# Fitting an antibody to the helical face of an OsmC protein

The surface this antibody covers is mostly helical, with a loop and some strand at its edge, and it mixes hydrophobic side chains with polar and charged ones. It belongs to our target, an OsmC family protein from Actinomycetes.

Target sequence: MGYAACFGTTLALLGQRGKLRADDAEIDSSVTLIPTDGGRFELGVDLRISLPSVTGEQAVGLVETAHQICPYSNATRGNIDVTLVVNGTRL

Starting antibody Fv: VH: QVQLVQSGAEVKKPGSSVKVSCKASGYTLTSLYMHWVRQAPGQGLEWMGWIQELLEVAQYNEKFKGRVTITADKSTSTAYMELSSLRSEDTAVYYCARGSMSLAYWGQGTTVTVSS VL: DIQMTQSPSSLSASVGDRVTITCKASQNIRSKLAWYQQKPGKAPKSLISSANTLQSGVPSRFSGSGSGTDFTLTISSLQPEDFATYFCQQYLISPSTFGQGTKVEIK

The predicted pose of the binder on its target:
Amino acid sequence: MGYAACFGTTLALLGQRGKLRADDAEIDSSVTLIPTDGGRFELGVDLRISLPSVTGEQAVGLVETAHQICPYSNATRGNIDVTLVVNGTRL
Amino acid sequence: QVQLVQSGAEVKKPGSSVKVSCKASGYTLTSLYMHWVRQAPGQGLEWMGWIQELLEVAQYNEKFKGRVTITADKSTSTAYMELSSLRSEDTAVYYCARGSMSLAYWGQGTTVTVSS
Amino acid sequence: DIQMTQSPSSLSASVGDRVTITCKASQNIRSKLAWYQQKPGKAPKSLISSANTLQSGVPSRFSGSGSGTDFTLTISSLQPEDFATYFCQQYLISPSTFGQGTKVEIK
Repeated sequence: MGYAACFGTTLALLGQRGKLRADDAEIDSSVTLIPTDGGRFELGVDLRISLPSVTGEQAVGLVETAHQICPYSNATRGNIDVTLVVNGTRL
Repeated sequence: QVQLVQSGAEVKKPGSSVKVSCKASGYTLTSLYMHWVRQAPGQGLEWMGWIQELLEVAQYNEKFKGRVTITADKSTSTAYMELSSLRSEDTAVYYCARGSMSLAYWGQGTTVTVSS
Repeated sequence: DIQMTQSPSSLSASVGDRVTITCKASQNIRSKLAWYQQKPGKAPKSLISSANTLQSGVPSRFSGSGSGTDFTLTISSLQPEDFATYFCQQYLISPSTFGQGTKVEIK
């Protein structure tokens, strides 16, 4: 299960708890190779989330909370730069 | 204007429990978190955990897992922190704080003294 | 857990002085760092989030800088109301952790 799929599952579960429809989320992920000194690379990850049925502050809160609890977010935290955009708003 | 008003000071015996309340008034943002932070006399700040009220999700500092429970009552805009099996080193001022993962608004603090 | 080390632990300064307080994280926290001011008997007050974003109502003499592991809070011209203890906080990795504090005292 990849990062986007895991994040989507997390959003759907949190949406159920908050009575927000999040099972229609669409997540576009991209990975960037960032050159470093010594000819090596670091990873950057962008997650672009569309929540068509959740708007405004509630969508931001939902995605932020998913990022706090999602296993892939926990595994990458502190190691990989992850950028989140929800409904056009960068977190 | 957001205000966080906490319950009053408590004096407790070792082995007992304390439950501190934190009532939010003015404007309530359901997307924000309620954090609990404590400060022992002459010491720094120690994060205990947060709750996201709308989503009913909580995260705890593992140091306190098993002894701390954070809950919320959305109908009264009140969050609670309960700390069980109290020890003398739990003597501290307990703050609620509201915000994202950084802490924008703070309650006035609740002094909890644990003594024999 | 991420350890946050502040320097100095205390300092004495005069009104009008430029004051610099540093905060060092034991590992990379990107820019997920906040600064707080606390006066005796009072709750902390938020000054800066995201390393360099000044909070609403905070005077412009306060500024923050840094990323990664090394961060700085600067007070460009110290005022009488700035004598307090200052704390940094990392909020990238659970559990969130604070520095031990820097007490700024009148000289």

Every structure and outcome here reflects how a prediction model sees the interface, and none is measured. H: and L: mark the antibody's heavy and light chains, while target residues have no prefix. Numbering runs sequentially along each chain. Each design mutates the working design, the best one so far.

## 1. H:E56Y and H:M101R

Q: What do H:E56Y in CDR-H2 and H:M101R in CDR-H3 do?

A: The design ranks far lower, and both are dropped. Originally, H:Glu56 hydrogen-bonds through its backbone to Arg17, and H:Met101 rests against Gln68. The variant cannot be placed reliably, so its contacts cannot show which mutation is responsible.

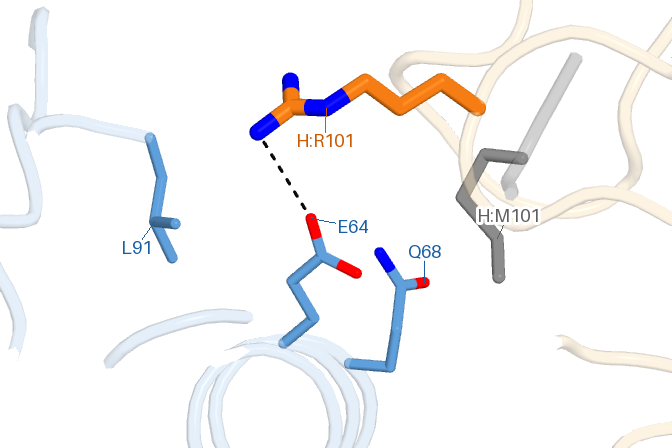
H:M101R near Glu64 and Gln68, with the old side chain gray, the new one orange and target residues blue. In every panel, a dashed line is a polar contact in that particular model; the text follows the consensus of the predictions, so the two can differ.

## 2. H:L29D and H:Y33D

Q: How does CDR-H1 take two aspartates, H:L29D and H:Y33D?

A: Predicted binding is much worse, so the starting design stays. There, H:Leu29 lies against Glu57 and H:Tyr33 hydrogen-bonds to Thr65. The variant's pose is uncertain, but added negative charge may be unwelcome so close to Glu57 and Glu64.

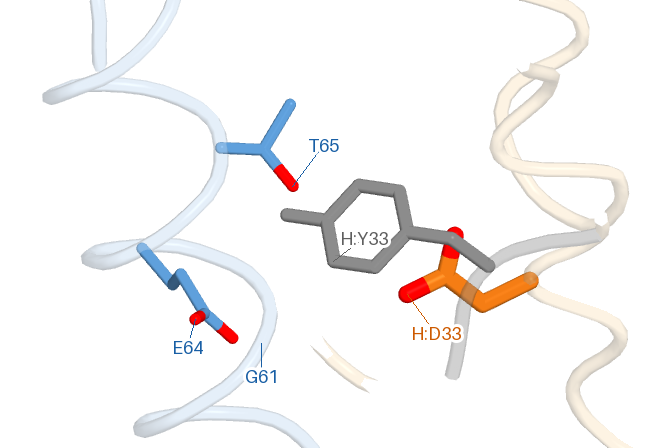
H:Y33D, laid onto the earlier pose beside Gly61, Glu64 and Thr65.

## 3. H:L55F and H:S100W

Q: What about two aromatics, H:L55F in CDR-H2 and H:S100W in CDR-H3?

A: The modelled interface improves, and this becomes the working design. H:Phe55 keeps leucine's contacts with Leu62 and Thr65 and its backbone hydrogen bond to Arg17, while also reaching Leu14, Gly18, Leu20 and Gly61. Where H:Ser100 only grazes Glu64, H:Trp100 covers Val60 and Gly61. H:Val57 loses its packing with Arg17.

Glycines leave room for flat rings, and the surrounding leucines and valine offer hydrophobic surface. That could favor either mutation.

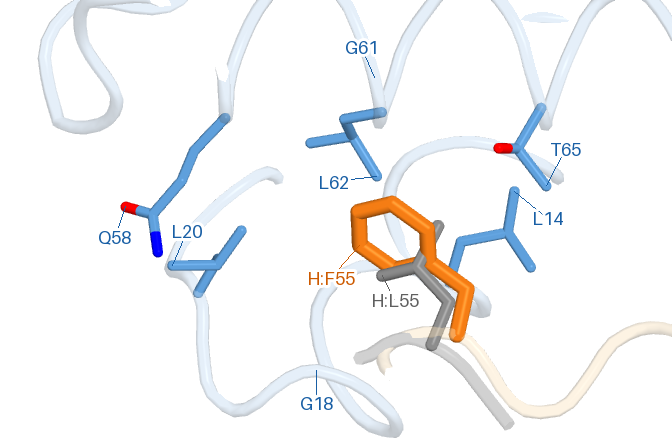
H:L55F among Leu14, Gly18, Leu20, Gly61, Leu62 and Thr65.

## 4. H:S31D and L:R30V

Q: What follows from H:S31D in CDR-H1 and L:R30V in CDR-L1?

A: The pair ranks lower and is discarded. H:Ser31 touches Glu57 and hydrogen-bonds to its backbone, whereas aspartate finds no lasting partner here. L:Arg30 bonds to the Ile80 backbone and forms a salt bridge with Asp81, which the short valine scarcely reaches. Either loss could matter.

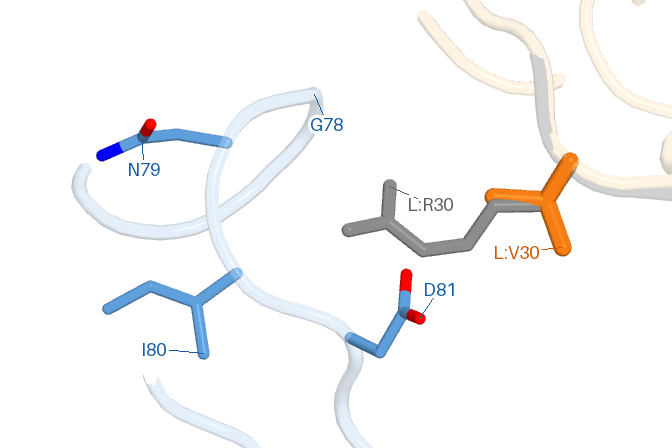
L:R30V beside Gly78, Asn79, Ile80 and Asp81.

## 5. L:N28R and L:R30W

Q: How does CDR-L1 fare with L:N28R and L:R30W?

A: The design is predicted to bind better, and both mutations carry forward. L:Asn28 has no consistent contact, but L:Arg28 reaches Glu42 to form a salt bridge. L:Trp30 gives up arginine's polar bonds and lies against Ile80 and Asp81. The new charge pair, the broad ring or both may outweigh those lost bonds.

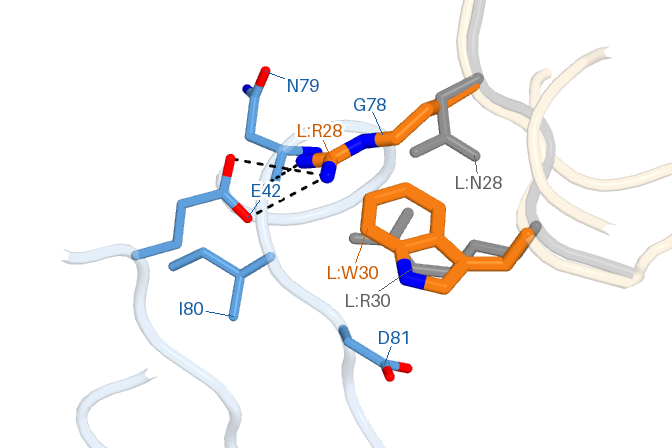
L:R30W and L:N28R with Glu42, Ile80 and Asp81.

## 6. H:Y27W, H:F55K and L:W30F

Q: What happens when H:Y27W in CDR-H1 joins H:F55K and L:W30F?

A: The modelled interface deteriorates sharply, and none is kept. No dependable pose emerges. In the working design, H:Tyr27 makes no steady contact, L:Trp30 covers Ile80 and Asp81, and H:Phe55 sits among leucines. Burying lysine's charge in that patch is a plausible cost, though it is not tested alone.

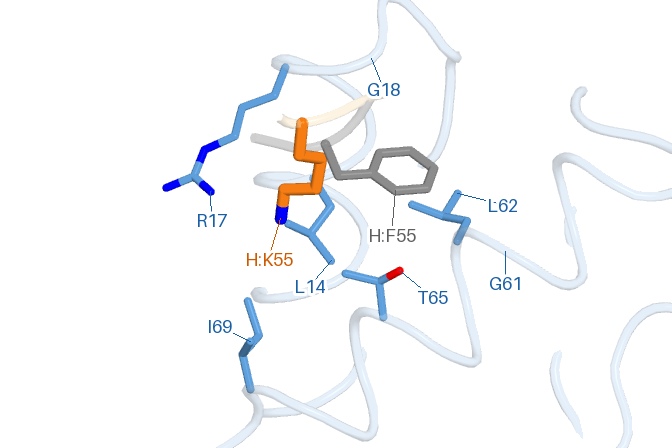
H:F55K, overlaid on the earlier pose near Leu14, Arg17, Leu62 and Thr65.

## 7. H:F55L and L:L92I

Q: Where do H:F55L and the CDR-L3 mutation L:L92I rank?

A: They rank lower, leaving the working design in place. H:Leu55 holds Leu14, Leu62 and Thr65 but loses Gly18, Leu20, Gly61 and the bond to Arg17. L:Leu92 packs against Arg77, while isoleucine, branched nearer the backbone, only brushes Arg77 and Gly78. H:Tyr33 also loses packing with Thr65, suggesting a generally looser fit.

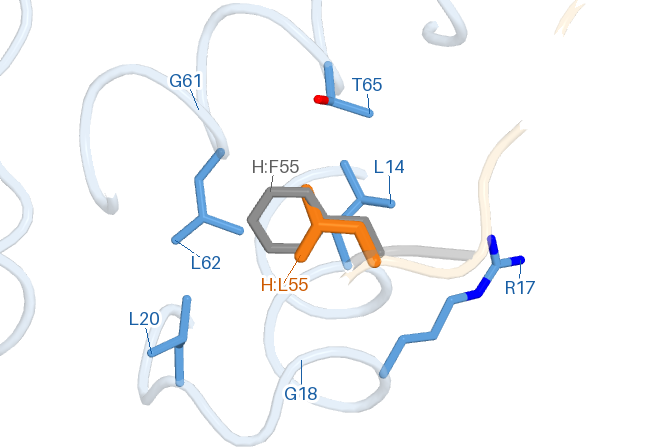
H:F55L with Leu14, Gly18, Leu20, Gly61 and Leu62.

## 8. H:Y33F, H:F55L and H:W100R

Q: And if H:F55L comes with H:Y33F and H:W100R?

A: Predicted binding is about the same, and the working design stays. Leucine again covers less surface, and H:Phe33 keeps its packing but lacks the hydroxyl that bonds to Thr65. H:Arg100 exchanges contact with Val60 and Gly61 for a salt bridge to Glu64.

Nearby, H:Thr30 bonds to the Gln58 backbone, H:Ser31 meets Val60, and H:Leu54 shifts from Gly18 to Gln58. These gains may offset the losses.

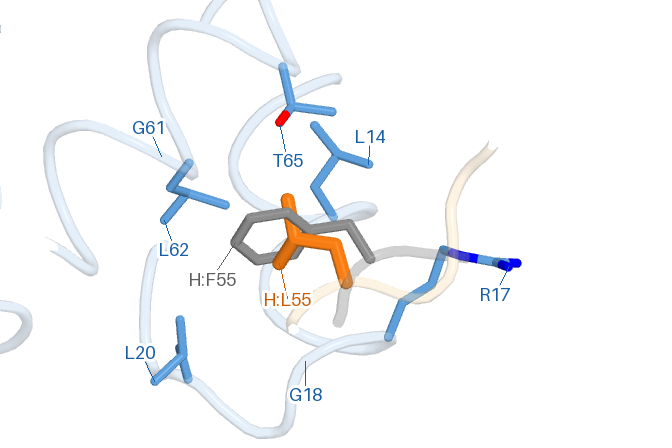
H:F55L beside Leu14, Arg17, Leu62 and Thr65.

## 9. H:S31D, H:L32H and H:Y33W

Q: What comes of three adjacent CDR-H1 mutations, H:S31D, H:L32H and H:Y33W?

A: Together they are predicted to stabilize the complex, and all enter the working design. H:Asp31 trades serine's contact with Glu57 for a hydrogen bond to Gln58. H:His32 takes up Glu57, where leucine has no regular contact. The larger H:Trp33 loses tyrosine's bond to the Thr65 backbone, but still bonds to that residue and extends its packing to Gln68. H:Trp100 also gains Glu64.

The same aspartate finds no partner in design 4, so its role seems to depend on its neighbors.

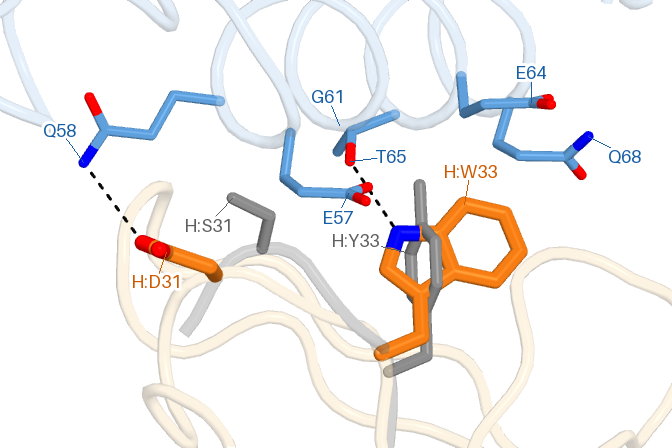
H:Y33W and H:S31D along Glu57, Gln58, Glu64, Thr65 and Gln68.

## 10. H:Q52M and L:S94L

Q: What is the effect of H:Q52M in CDR-H2 and L:S94L in CDR-L3?

A: The ranking hardly moves, and neither is adopted. Methionine, like glutamine, only skims Thr65. L:Leu94 just reaches Gln68, where serine has no stable contact. Both probably bury too little surface to matter.

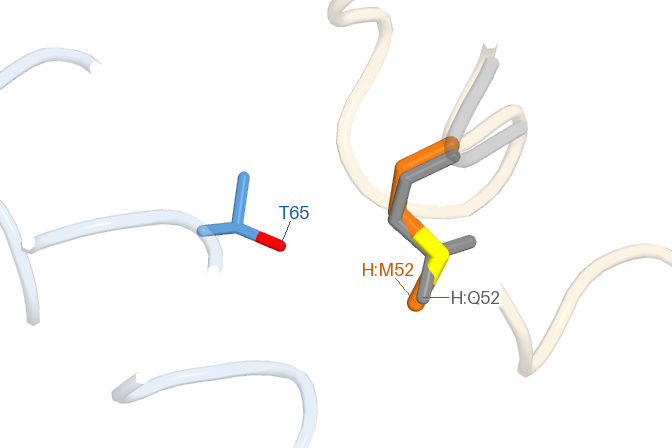
H:Q52M next to Thr65.

## 11. H:F55S and L:L92H

Q: How do the polar replacements H:F55S and L:L92H compare?

A: They rank far lower and are set aside. H:Ser55 retains the backbone bond to Arg17 but none of the ring's packing. H:Asp31 loses its bond to Gln58, and H:Glu56 lets go of Arg17. L:His92 keeps leucine's contact with Arg77 and adds a bond to its backbone, while H:Gln52 gains one to Thr65. These bonds apparently cannot compensate for uncovering the hydrophobic patch.

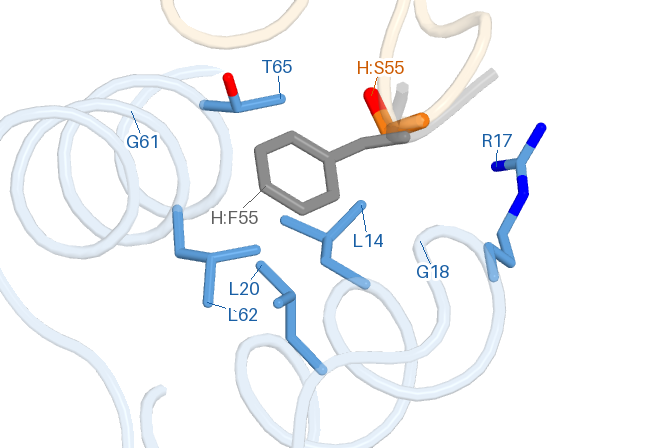
H:F55S with Leu14, Arg17, Leu20 and Leu62.

## 12. H:F55R and L:L92G

Q: What about H:F55R and L:L92G at the same positions?

A: This design is predicted to bind far worse and is dropped. Its placement is too uncertain to read contacts. Arginine presumably suits the leucine patch poorly, and glycine has no side chain to replace L:Leu92 against Arg77.

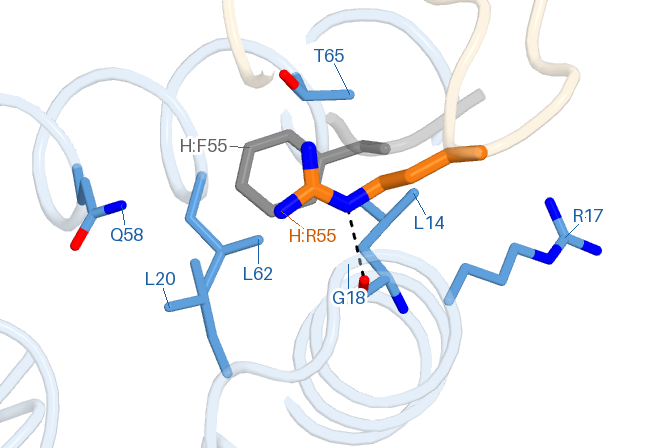
H:F55R near Leu14, Arg17, Leu20 and Leu62.

## 13. H:Q52M, H:S102A and L:I93L

Q: How does H:Q52M fare with H:S102A in CDR-H3 and L:I93L in CDR-L3?

A: The design ranks about level, so nothing carries forward. H:Met52 remains at the fringe of Thr65, and neither H:Ser102 nor alanine engages the target. L:Leu93 leans on Arg77 as isoleucine does, consistent with their similar size and chemistry.

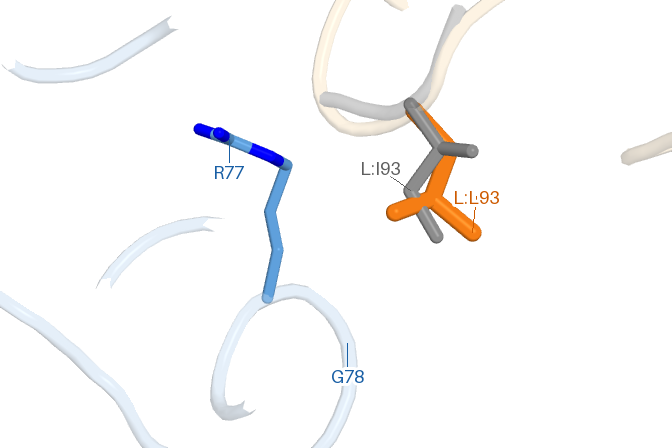
L:I93L beside Arg77 and Gly78.

## 14. H:Q52M, H:A104D and L:I93L

Q: What if H:A104D in CDR-H3 accompanies H:Q52M and L:I93L?

A: Predicted binding is essentially unchanged, and the working design stands. H:Met52 and L:Leu93 behave as before. H:Asp104, like alanine, makes no sustained target contact, which may be why its charge is tolerated.

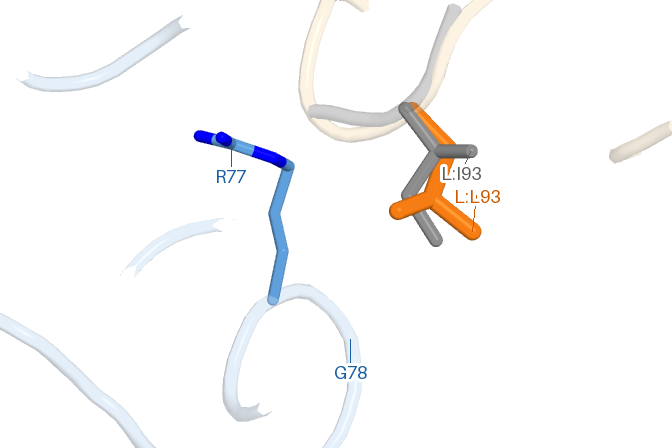
L:I93L with target residues Arg77 and Gly78.

## 15. H:W33F, H:Q52M and L:I93L

Q: What does H:W33F do alongside H:Q52M and L:I93L?

A: The result is roughly a tie, and the mutations are not retained. H:Phe33 loses the hydrogen bond to Thr65 but still covers Glu64, Thr65 and Gln68. H:Met52 now settles against Gly61, and L:Leu93 keeps Arg77. The ring may matter more than the bond, although methionine could be compensating.

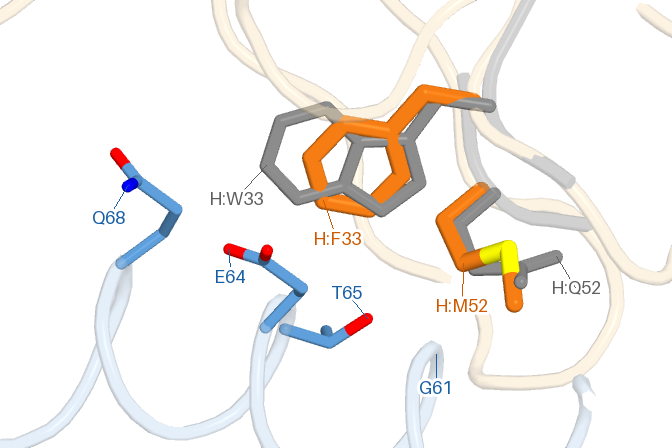
H:W33F and H:Q52M with Gly61, Glu64, Thr65 and Gln68.

## What this target wants

Design 9 is the overall best and ranks far higher than the start. It carries H:S31D, H:L32H, H:Y33W, H:L55F, H:S100W, L:N28R and L:R30W.

Its sequence: VH: QVQLVQSGAEVKKPGSSVKVSCKASGYTLTDHWMHWVRQAPGQGLEWMGWIQELFEVAQYNEKFKGRVTITADKSTSTAYMELSSLRSEDTAVYYCARGWMSLAYWGQGTTVTVSS VL: DIQMTQSPSSLSASVGDRVTITCKASQRIWSKLAWYQQKPGKAPKSLISSANTLQSGVPSRFSGSGSGTDFTLTISSLQPEDFATYFCQQYLISPSTFGQGTKVEIK

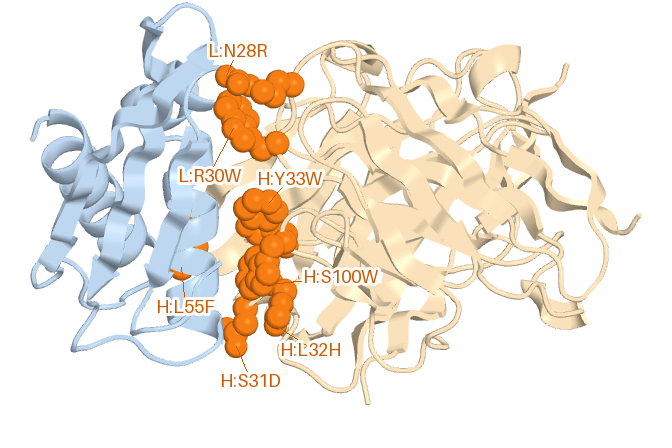
The whole final complex, with the target pale blue, the antibody pale orange and mutated side chains as orange spheres.

Because the mutations come in groups, preferences at single positions are inferences. The predictions favor aromatic rings across the helices: H:Phe55 in the patch around Leu14, Leu20 and Leu62, H:Trp33 over Glu64, Thr65 and Gln68, and H:Trp100 on Val60 and Gly61. H:Phe33 and H:Arg100 are tolerated in some combinations.

Around that core, they favor polar partners, with H:Asp31 facing Gln58 and L:Arg28 facing Glu42, plus backbone bonds from CDR-H2 to Arg17. H:His32 on Glu57, L:Trp30 along Gly78 to Asp81, and the aliphatic L:Leu92 and L:Ile93 against Arg77 extend the packing.

Above all, the predictions argue against a charged or small polar residue in place of H:Phe55. They also disfavor the designs that shorten L:Arg30 to valine, replace L:Leu92, pair H:E56Y with H:M101R, or put aspartates at both H:29 and H:33.